# Mutating a nanobody against a DUF2384 protein

The starting design was a 125-residue nanobody (VHH) directed at a DUF2384 domain-containing protein from Chromatiales. All structures and binding outcomes here were computed, and none was measured.

Target sequence: MTLAVATNNASKDKAMVLAKALFNAGRGLGLSQTLIGRIVGKNRSTITRSGVDPESQNGQLALLLVRCYRSLYALMDGNEEQMKHWMHTPNRHTGGIPAEQMLSVAGLVHVYDYLEAIRGKV

Starting nanobody: QVQLVESGGGVVQTGDSLMLSCTVSGHTSNIKAMGWFRQTPRKQREFVAAIFVSVGLTIYGNSVKGRFTVSRDNAKNMVYLRMNSLKPEDTAVYFCAVLRKPYGSIESPESYNYWGQGTQVTVSS

Co-folded model of the target and the binder:
């Protein structure tokens, strides 16, 4: 009982931490909270109220989006205007507009793979 | 260009487990995801499960979530489908497929570039 209660609190804390990171990443990338919900498959109000469990499928998508943000942040030296521009500009290397590509799971993974590849080359 | 060969199909009883394998050969670079689909006569292929190569993310169809597990052996270019708690409704030809393009729905058969010939799974009552 005590262990189960402590586990639930830790799981809730992790879910709320991920939700905060997710919305922060979305703001830096120029993605609305509604659009973030579409990307991760969980509506904005549920994310705000209950968080996103990192072990769930929605949470794994959220983690990928947060990692995209961190990679782009590092590549652009924290310049959020440049980051938002990159997200919304056609990119020959990714084959589309990154913000639109992220609307599918395959597109999100593709953008992530691209950012990891160019970050790893430096 | 890419060859896919499924194996492991057969006849089993309700409640049994079965593991399907898919060997992927030929030009295997730029594979983004490996998927499993199933089909009964006169129906469209139904999405079962998929795994993304780079990140290991797995996606499951609602009818198999919690019962089936997709995994891969990157060194051998193999993908597996472990099927637990099998039901008669799981009876179908199971196909392995490869997605190389960066777009499309992982759950849509139209998104996949290459397909195996399929393996029959039959679950008796």
């Amino acid at each position: 009982m005590t262990l189960a209660v402590a586990t639930n609190n830790a799981s809730k804390d992790k879910a709320m931490v991920l939700a905060k990171a997710l919305f922060n990443a979305g703001r830096g990338l120029g993605l609305s909270q509604t659009l973030i919900g579409r990307i991760v498959g969980k509506n904005r109000s549920t994310i705000t109220r209950s968080g996103v469990d990192p072990e769930s499928q929605n949470g794994q998508l959220a983690l990928l989006l947060v990692r995209c943000y961190r990679s782009l942040y590092a590549l652009m030296d924290g310049n959020e205007e440049q980051m938002k521009h990159w997200m919304h500009t056609p990119n020959r290397h990714t084959g589309g507009i990154p913000a639109e590509q992220m609307l599918s799971v395959a597109g999100l993974v593709h953008v992530y793979d691209y950012l990891e590849a160019i970050r790893g080359k430096v | 260009q890419v060859q896919l060969v499924e194996s492991g199909g057969g006849v089993v009883q309700t409640g049994d487990s079965l593991m399907l394998s898919c060997t992927v050969s030929g030009h295997t670079s730029n594979i983004k995801a490996m998927g499993w689909f199933r089909q009964t006569p006169r129906k469209q292929r139904e999405f079962v499960a998929a795994i993304f190569v780079s990140v290991g993310l797995t996606i499951y169809g609602n009818s198999v979530k919690g019962r089936f597990t997709v995994s891969r052996d990157n060194a051998k270019n193999m993908v597996y489908l472990r099927m637990n708690s099998l039901k008669p409704e799981d009876t179908a030809v199971y196909f392995c497929a490869v997605l190389r393009k960066p777009y499309g729905s992982i759950e849509s058969p139209e998104s996949y570039n290459y397909w195996g010939q399929g393996t029959q799974v039959t679950v008796s009552s």

Residues are numbered sequentially along each chain, without an antibody numbering scheme.

The nanobody sat on a largely helical surface, mostly through CDR2. Its Phe52 lay against target Val105, Ala106 and Val109, and its Val55 against Leu64, Val109 and Tyr112. Binder Leu57 met Gln60 and Leu61, while Ile59 met Gln57. Target Asp113 formed a hydrogen bond with binder Ser54 and a salt bridge with Lys32 of CDR1. From CDR3, Pro102 rested on target His110.

Each mutant was built on, and compared with, the best design up to that point, called the parent sequence.

## 1. F52L/I59T

In the parent sequence, Phe52 covered target Val105, Ala106 and Val109, and Ile59 leaned on Gln57. With F52L/I59T adopted, the binder was predicted to hold the target far more loosely.

The mutant could not be placed reliably, so its contacts were unknown. Both mutations reduced nonpolar surface, which may have left the target's hydrophobic patch poorly covered.

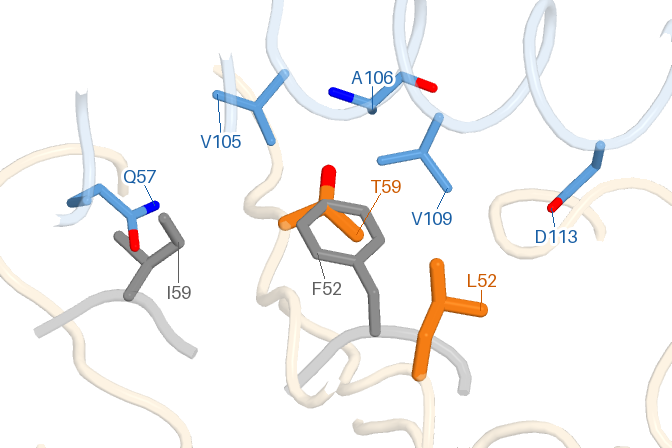
F52L/I59T near target Gln57, Val105, Ala106 and Val109, with old side chains gray, new ones orange and target residues blue. In every panel, a dashed line is a polar contact in that particular model; a bond that most other predictions lack is treated as absent in the text.

## 2. F52L/S54D/T58N

Here the Phe52 mutation was joined by changes to Ser54, the hydrogen-bond partner of target Asp113, and Thr58, which grazed Gln57. The prediction classed F52L/S54D/T58N as strongly affinity-reducing.

No dependable binding pose emerged. An aspartate at binder position 54 would face the like charge of target Asp113, a plausible penalty, though its share could not be separated from the others.

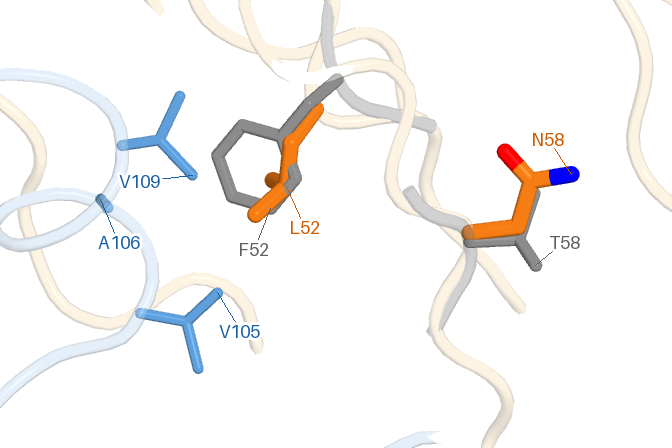
F52L and T58N, superimposed on the parent's pose, near target Val105, Ala106 and Val109.

## 3. S54A/V55I/P102T

Binder Ser54 bonded to target Asp113, Val55 nestled against Leu64, Val109 and Tyr112, and Pro102 lay on His110. S54A/V55I/P102T was expected to weaken the complex greatly.

The mutant's position was uncertain. Alanine lacks serine's hydroxyl, isoleucine needs more room than valine, and threonine gives up proline's rigid ring. Any of these could have contributed.

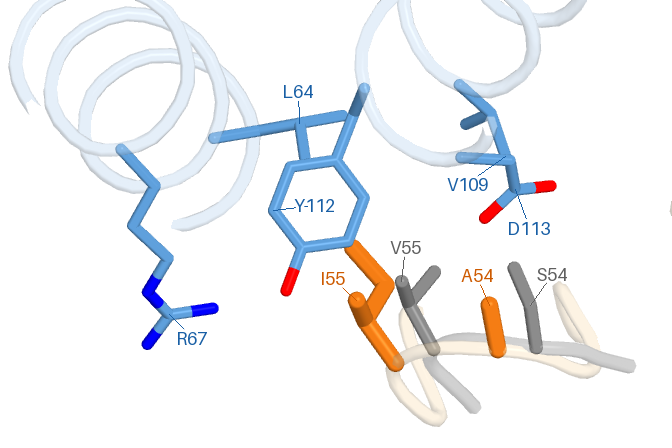
V55I and S54A beside target Leu64, Val109, Tyr112 and Asp113.

## 4. L57N/G104Q

Binder Leu57 pressed against target Gln60 and Leu61, while Gly104 only brushed Ala106. By the model's reckoning, L57N/G104Q was a much weaker binder than the parent sequence.

The model settled on no clear arrangement. Asparagine would put a polar amide against a target leucine, and replacing glycine could have restricted the shape of CDR3.

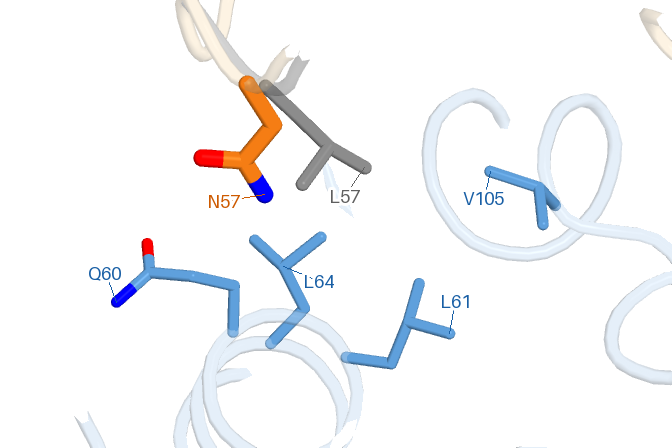
L57N, superimposed on the parent's pose, near target Gln60, Leu61, Leu64 and Val105.

## 5. F52L/T58L

This mutant replaced the Phe52 ring over target Val105, Ala106 and Val109, along with Thr58 at the edge of Gln57. With F52L/T58L in the sequence, predicted affinity was far lower.

Again the pose was unresolved. Every mutant carrying F52L had so far fared badly, suggesting that leucine could not stand in for the broad aromatic ring, although it always came with other mutations.

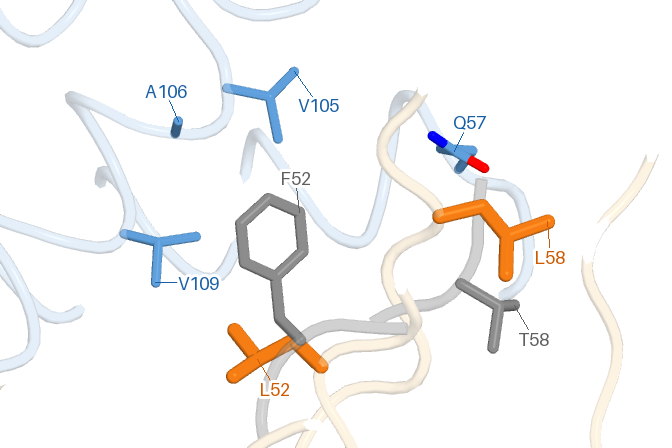
F52L/T58L with target Gln57, Val105, Ala106 and Val109.

## 6. F52Y/V55T/L57I

Binder Phe52, Val55 and Leu57 together covered a stretch that included target Leu61, Leu64, Val105 and Val109. Once these mutations were adopted, the binder was modelled as gripping the target more loosely.

Its contacts could not be assigned with confidence. Tyrosine and threonine bring hydroxyls, which are costly to bury without partners, and isoleucine branches closer to the backbone than leucine. Both polarity and shape may have mattered.

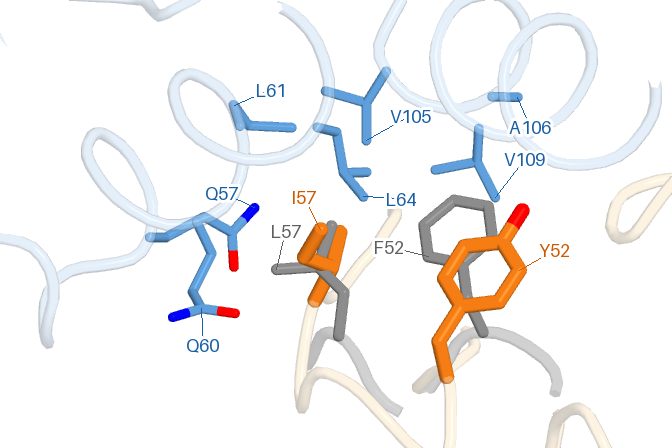
L57I and F52Y near target Gln60, Leu61, Val105, Ala106 and Val109.

## 7. L57K

Only binder Leu57, which rested on target Gln60 and Leu61, was changed. The computed verdict on L57K was sharply affinity-reducing.

No trustworthy pose was found, but this time the loss belonged to a single mutation. Lysine probably suited the site poorly because it traded a compact hydrophobic group for a flexible chain with a charged tip.

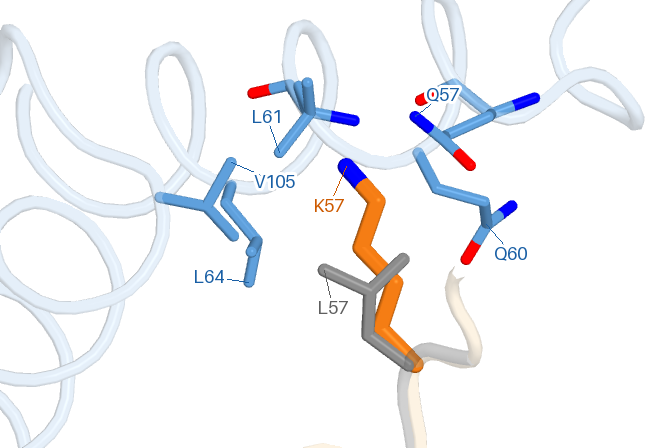
L57K, superimposed on the parent's pose, among target Gln57, Gln60, Leu61, Leu64 and Val105.

## 8. F52Y/V55I/T58S

Binder Phe52 and Val55 both touched target Val109 and its surroundings, and Thr58 skimmed Gln57. F52Y/V55I/T58S was expected to leave the complex much weaker.

The mutant had no well-defined placement. All three mutations were conservative, but two enlarged side chains that already touched the target, so the fit there may have had little room to spare.

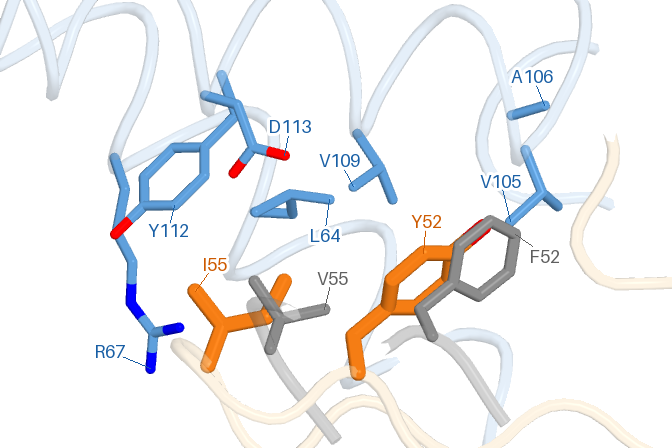
V55I and F52Y beside target Leu64, Val105, Ala106, Val109 and Tyr112.

## 9. L99Y

Leu99, in the binder's CDR3, made no lasting contact with the target. The model judged L99Y a far stronger binder than the parent sequence.

Tyr99 now lay against target Ala106. Alanine's small side chain leaves space for a ring to approach the helix, so the tyrosine probably extended the buried surface while sparing CDR2. This mutant became the parent sequence.

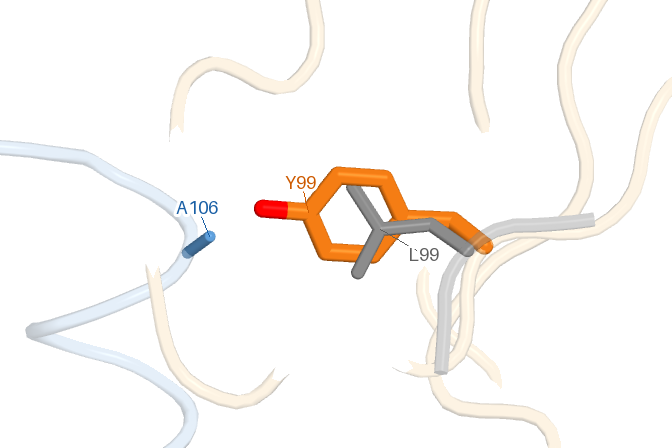
L99Y beside target Ala106.

## 10. F52L/S54G/P102A

In the new parent sequence, Phe52 still covered target Val105, Ala106 and Val109, Ser54 bonded to Asp113, and Pro102 met His110. With F52L/S54G/P102A in place, computed affinity fell steeply.

The binding geometry was uncertain. Each mutation trimmed a contacting side chain, and retaining Tyr99 apparently could not make up for the combined loss.

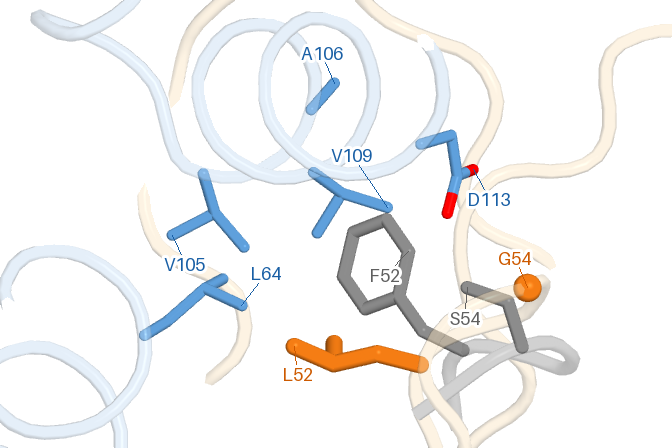
F52L and S54G near target Val105, Ala106, Val109 and Asp113.

## 11. F52W/S54G/I59F

Binder Phe52 sat on target Val105, Ala106 and Val109, Ser54 bonded to Asp113, and Ile59 touched Val105 in this parent. Adopting F52W/S54G/I59F gave a binder predicted to hold on far less tightly.

Trp52 kept the same partners, Phe59 reached target Gln57 as well as Val105, and the backbone of binder Thr58 gained a hydrogen bond to Gln57. Gly54, however, lost touch with the target. The missing bond to Asp113, or crowding by the larger rings, may have outweighed the added contacts.

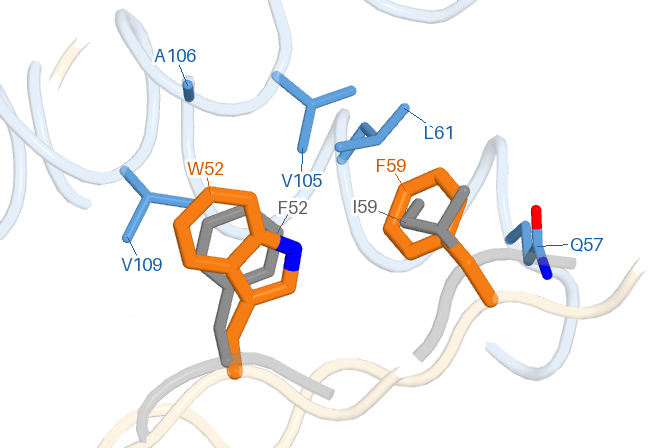
F52W and I59F with target Gln57, Val105, Ala106 and Val109.

## 12. T58K/Y103W

Binder Thr58 made glancing contact with target Gln57, and Tyr103 had no consistent partner. T58K/Y103W was predicted to be affinity-enhancing.

Lys58 still only grazed Gln57, while Trp103 lightly touched target Thr94 and Ala106. The larger ring may have added a little surface at the rim, though the pair did not reveal which mutation helped. Both were carried into the parent sequence.

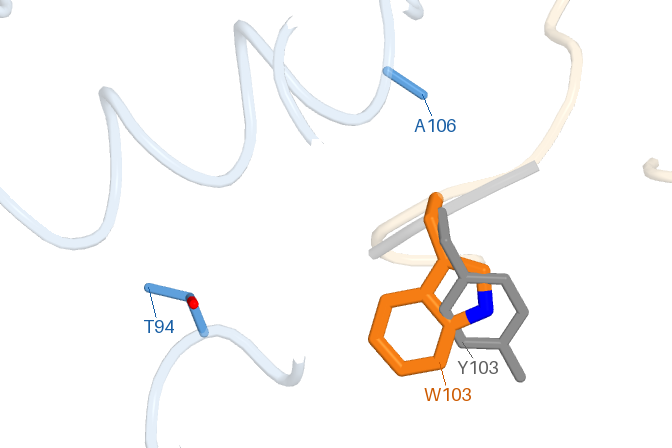
Y103W near target Thr94 and Ala106.

## 13. K32R/Y99D

Binder Lys32 formed the salt bridge to target Asp113, and Tyr99 lay on Ala106. K32R/Y99D was expected to weaken the complex severely.

Arg32 lost the salt bridge and merely brushed Ala106, and Asp99 made no stable contact. A backbone hydrogen bond from binder Tyr60 to target Gln57 also vanished. Keeping the positive charge had not preserved the ion pair, and removing the ring at position 99 probably added to the loss.

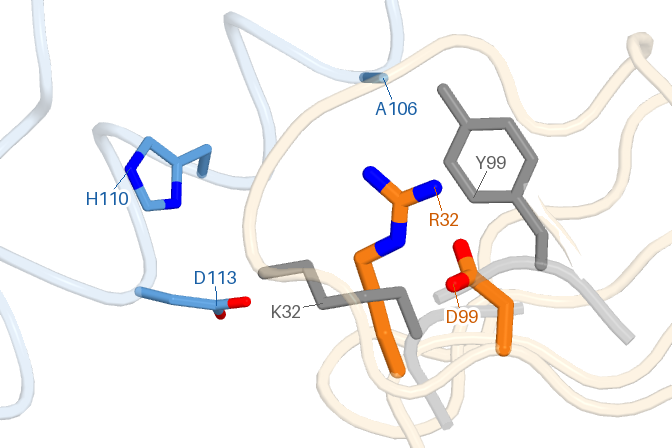
K32R/Y99D with target Ala106, His110 and Asp113.

## 14. I31T/M34V/N113D

Ile31 and Met34 in CDR1 and the binder's own Asn113 in CDR3 all lacked persistent target contacts. By the model's estimate, I31T/M34V/N113D was a stronger binder than the parent sequence.

The new residues made no steady contacts either, so the interface did not explain the gain. An indirect effect on loop shape or overall charge was possible. All three mutations joined the parent sequence.

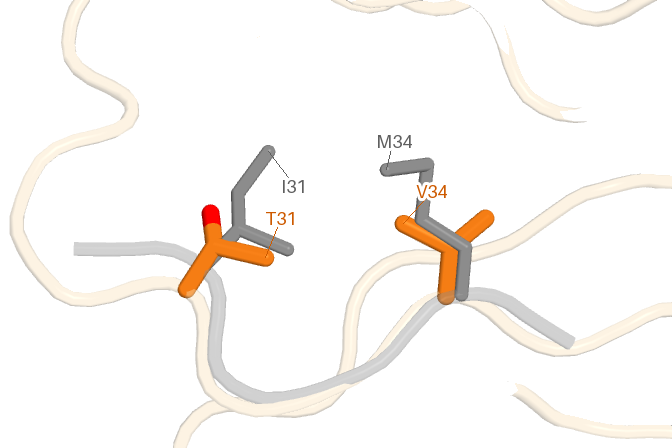
I31T and M34V, with no target residue near enough to show.

## 15. K58Q

Binder Lys58 sat at the rim, just touching target Gln57. With K58Q in the sequence, predicted affinity was lower.

Gln58 made the same light contact, so no lost partner accounted for the drop. Lysine's charge or longer reach may have been useful here.

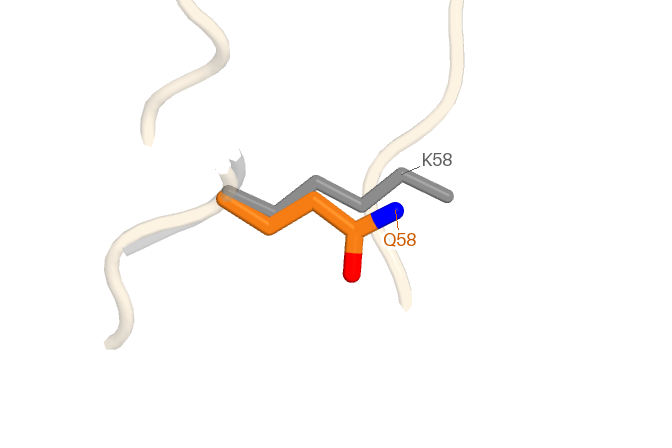
K58Q, with no target residue near enough to show.

## 16. K58N

The same binder lysine, skimming target Gln57, was exchanged for a shorter amide. With K58N adopted, the binder was predicted to attach more loosely.

Asn58 brushed both Gln57 and Gln60 of the target, yet the extra touch brought no net benefit. Two separate mutations now supported a preference for lysine over neutral amides, though the contacts did not show why.

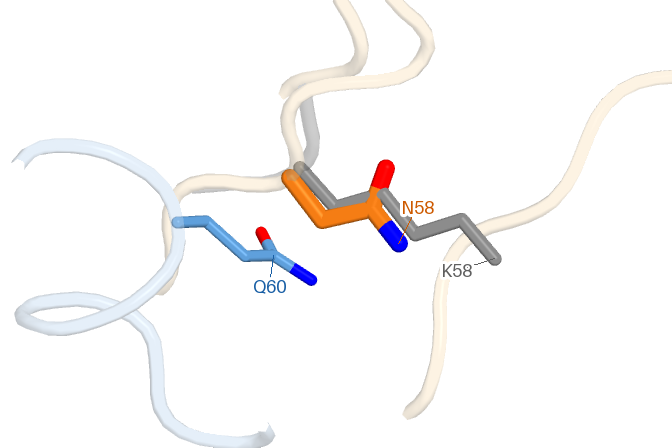
K58N near target Gln60.

## 17. K58T/Y99F/D113N

Binder Lys58 grazed target Gln57, Tyr99 rested on Ala106, and the binder's Asp113 had no regular partner. K58T/Y99F/D113N was expected to weaken the complex.

Thr58 and Phe99 kept their predecessors' contacts, Asn113 remained unengaged, and binder Val55 regained contact with target Leu64. The drop was consistent with the other replacements of Lys58, but losing the tyrosine hydroxyl or the aspartate's charge could also have contributed.

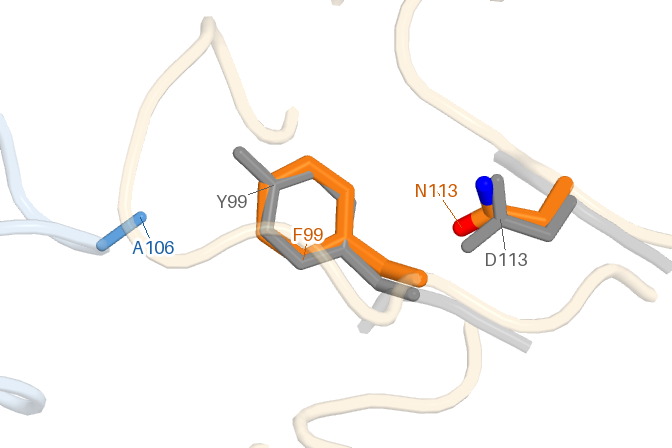
Y99F and D113N, shown with target Ala106.

## The resulting design

The best design was mutant 14, which carried I31T/M34V/T58K/L99Y/Y103W/N113D relative to the start. It was predicted to bind far better than the starting nanobody, with a confidently modelled interface.

Final sequence: QVQLVESGGGVVQTGDSLMLSCTVSGHTSNTKAVGWFRQTPRKQREFVAAIFVSVGLKIYGNSVKGRFTVSRDNAKNMVYLRMNSLKPEDTAVYFCAVYRKPWGSIESPESYDYWGQGTQVTVSS

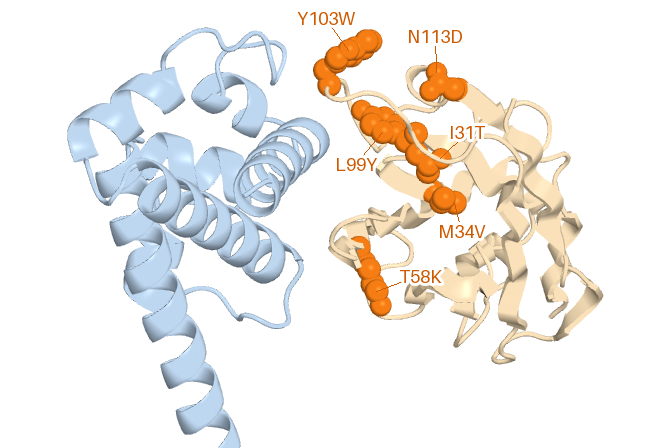
The final complex, with the target pale blue, the binder pale orange and side chains that differ from the start as orange spheres.

## What this target wants from a binder

The predictions favored keeping the hydrophobic core of CDR2: Phe52 over target Val105, Ala106 and Val109, compact Val55 against Val109 and Tyr112, Leu57 on Gln60 and Leu61, and Ile59 on Gln57 and Val105. Binder Pro102 completed this surface at target His110.

They also favored retaining the polar contacts. Target Asp113 paired with the charge of binder Lys32 and the small hydroxyl side chain of Ser54. In the final model, Lys32 also hydrogen-bonded to target His110, and the backbone of binder Tyr60 bonded to target Gln57.

Predicted gains came from outside the original core. The clearest was an aromatic ring, Tyr99, against target Ala106. Lysine was preferred to glutamine or asparagine at binder position 58, while Trp103, Thr31, Val34 and the binder's Asp113 were supported only in combinations.

The predictions argued against lysine at binder position 57 and against mutants that shrank, enlarged or added polarity to the core, or gave up a bond to target Asp113. Most of those mutations were tested in groups, so the case for preserving the core as a whole was firmer than the case against any one replacement.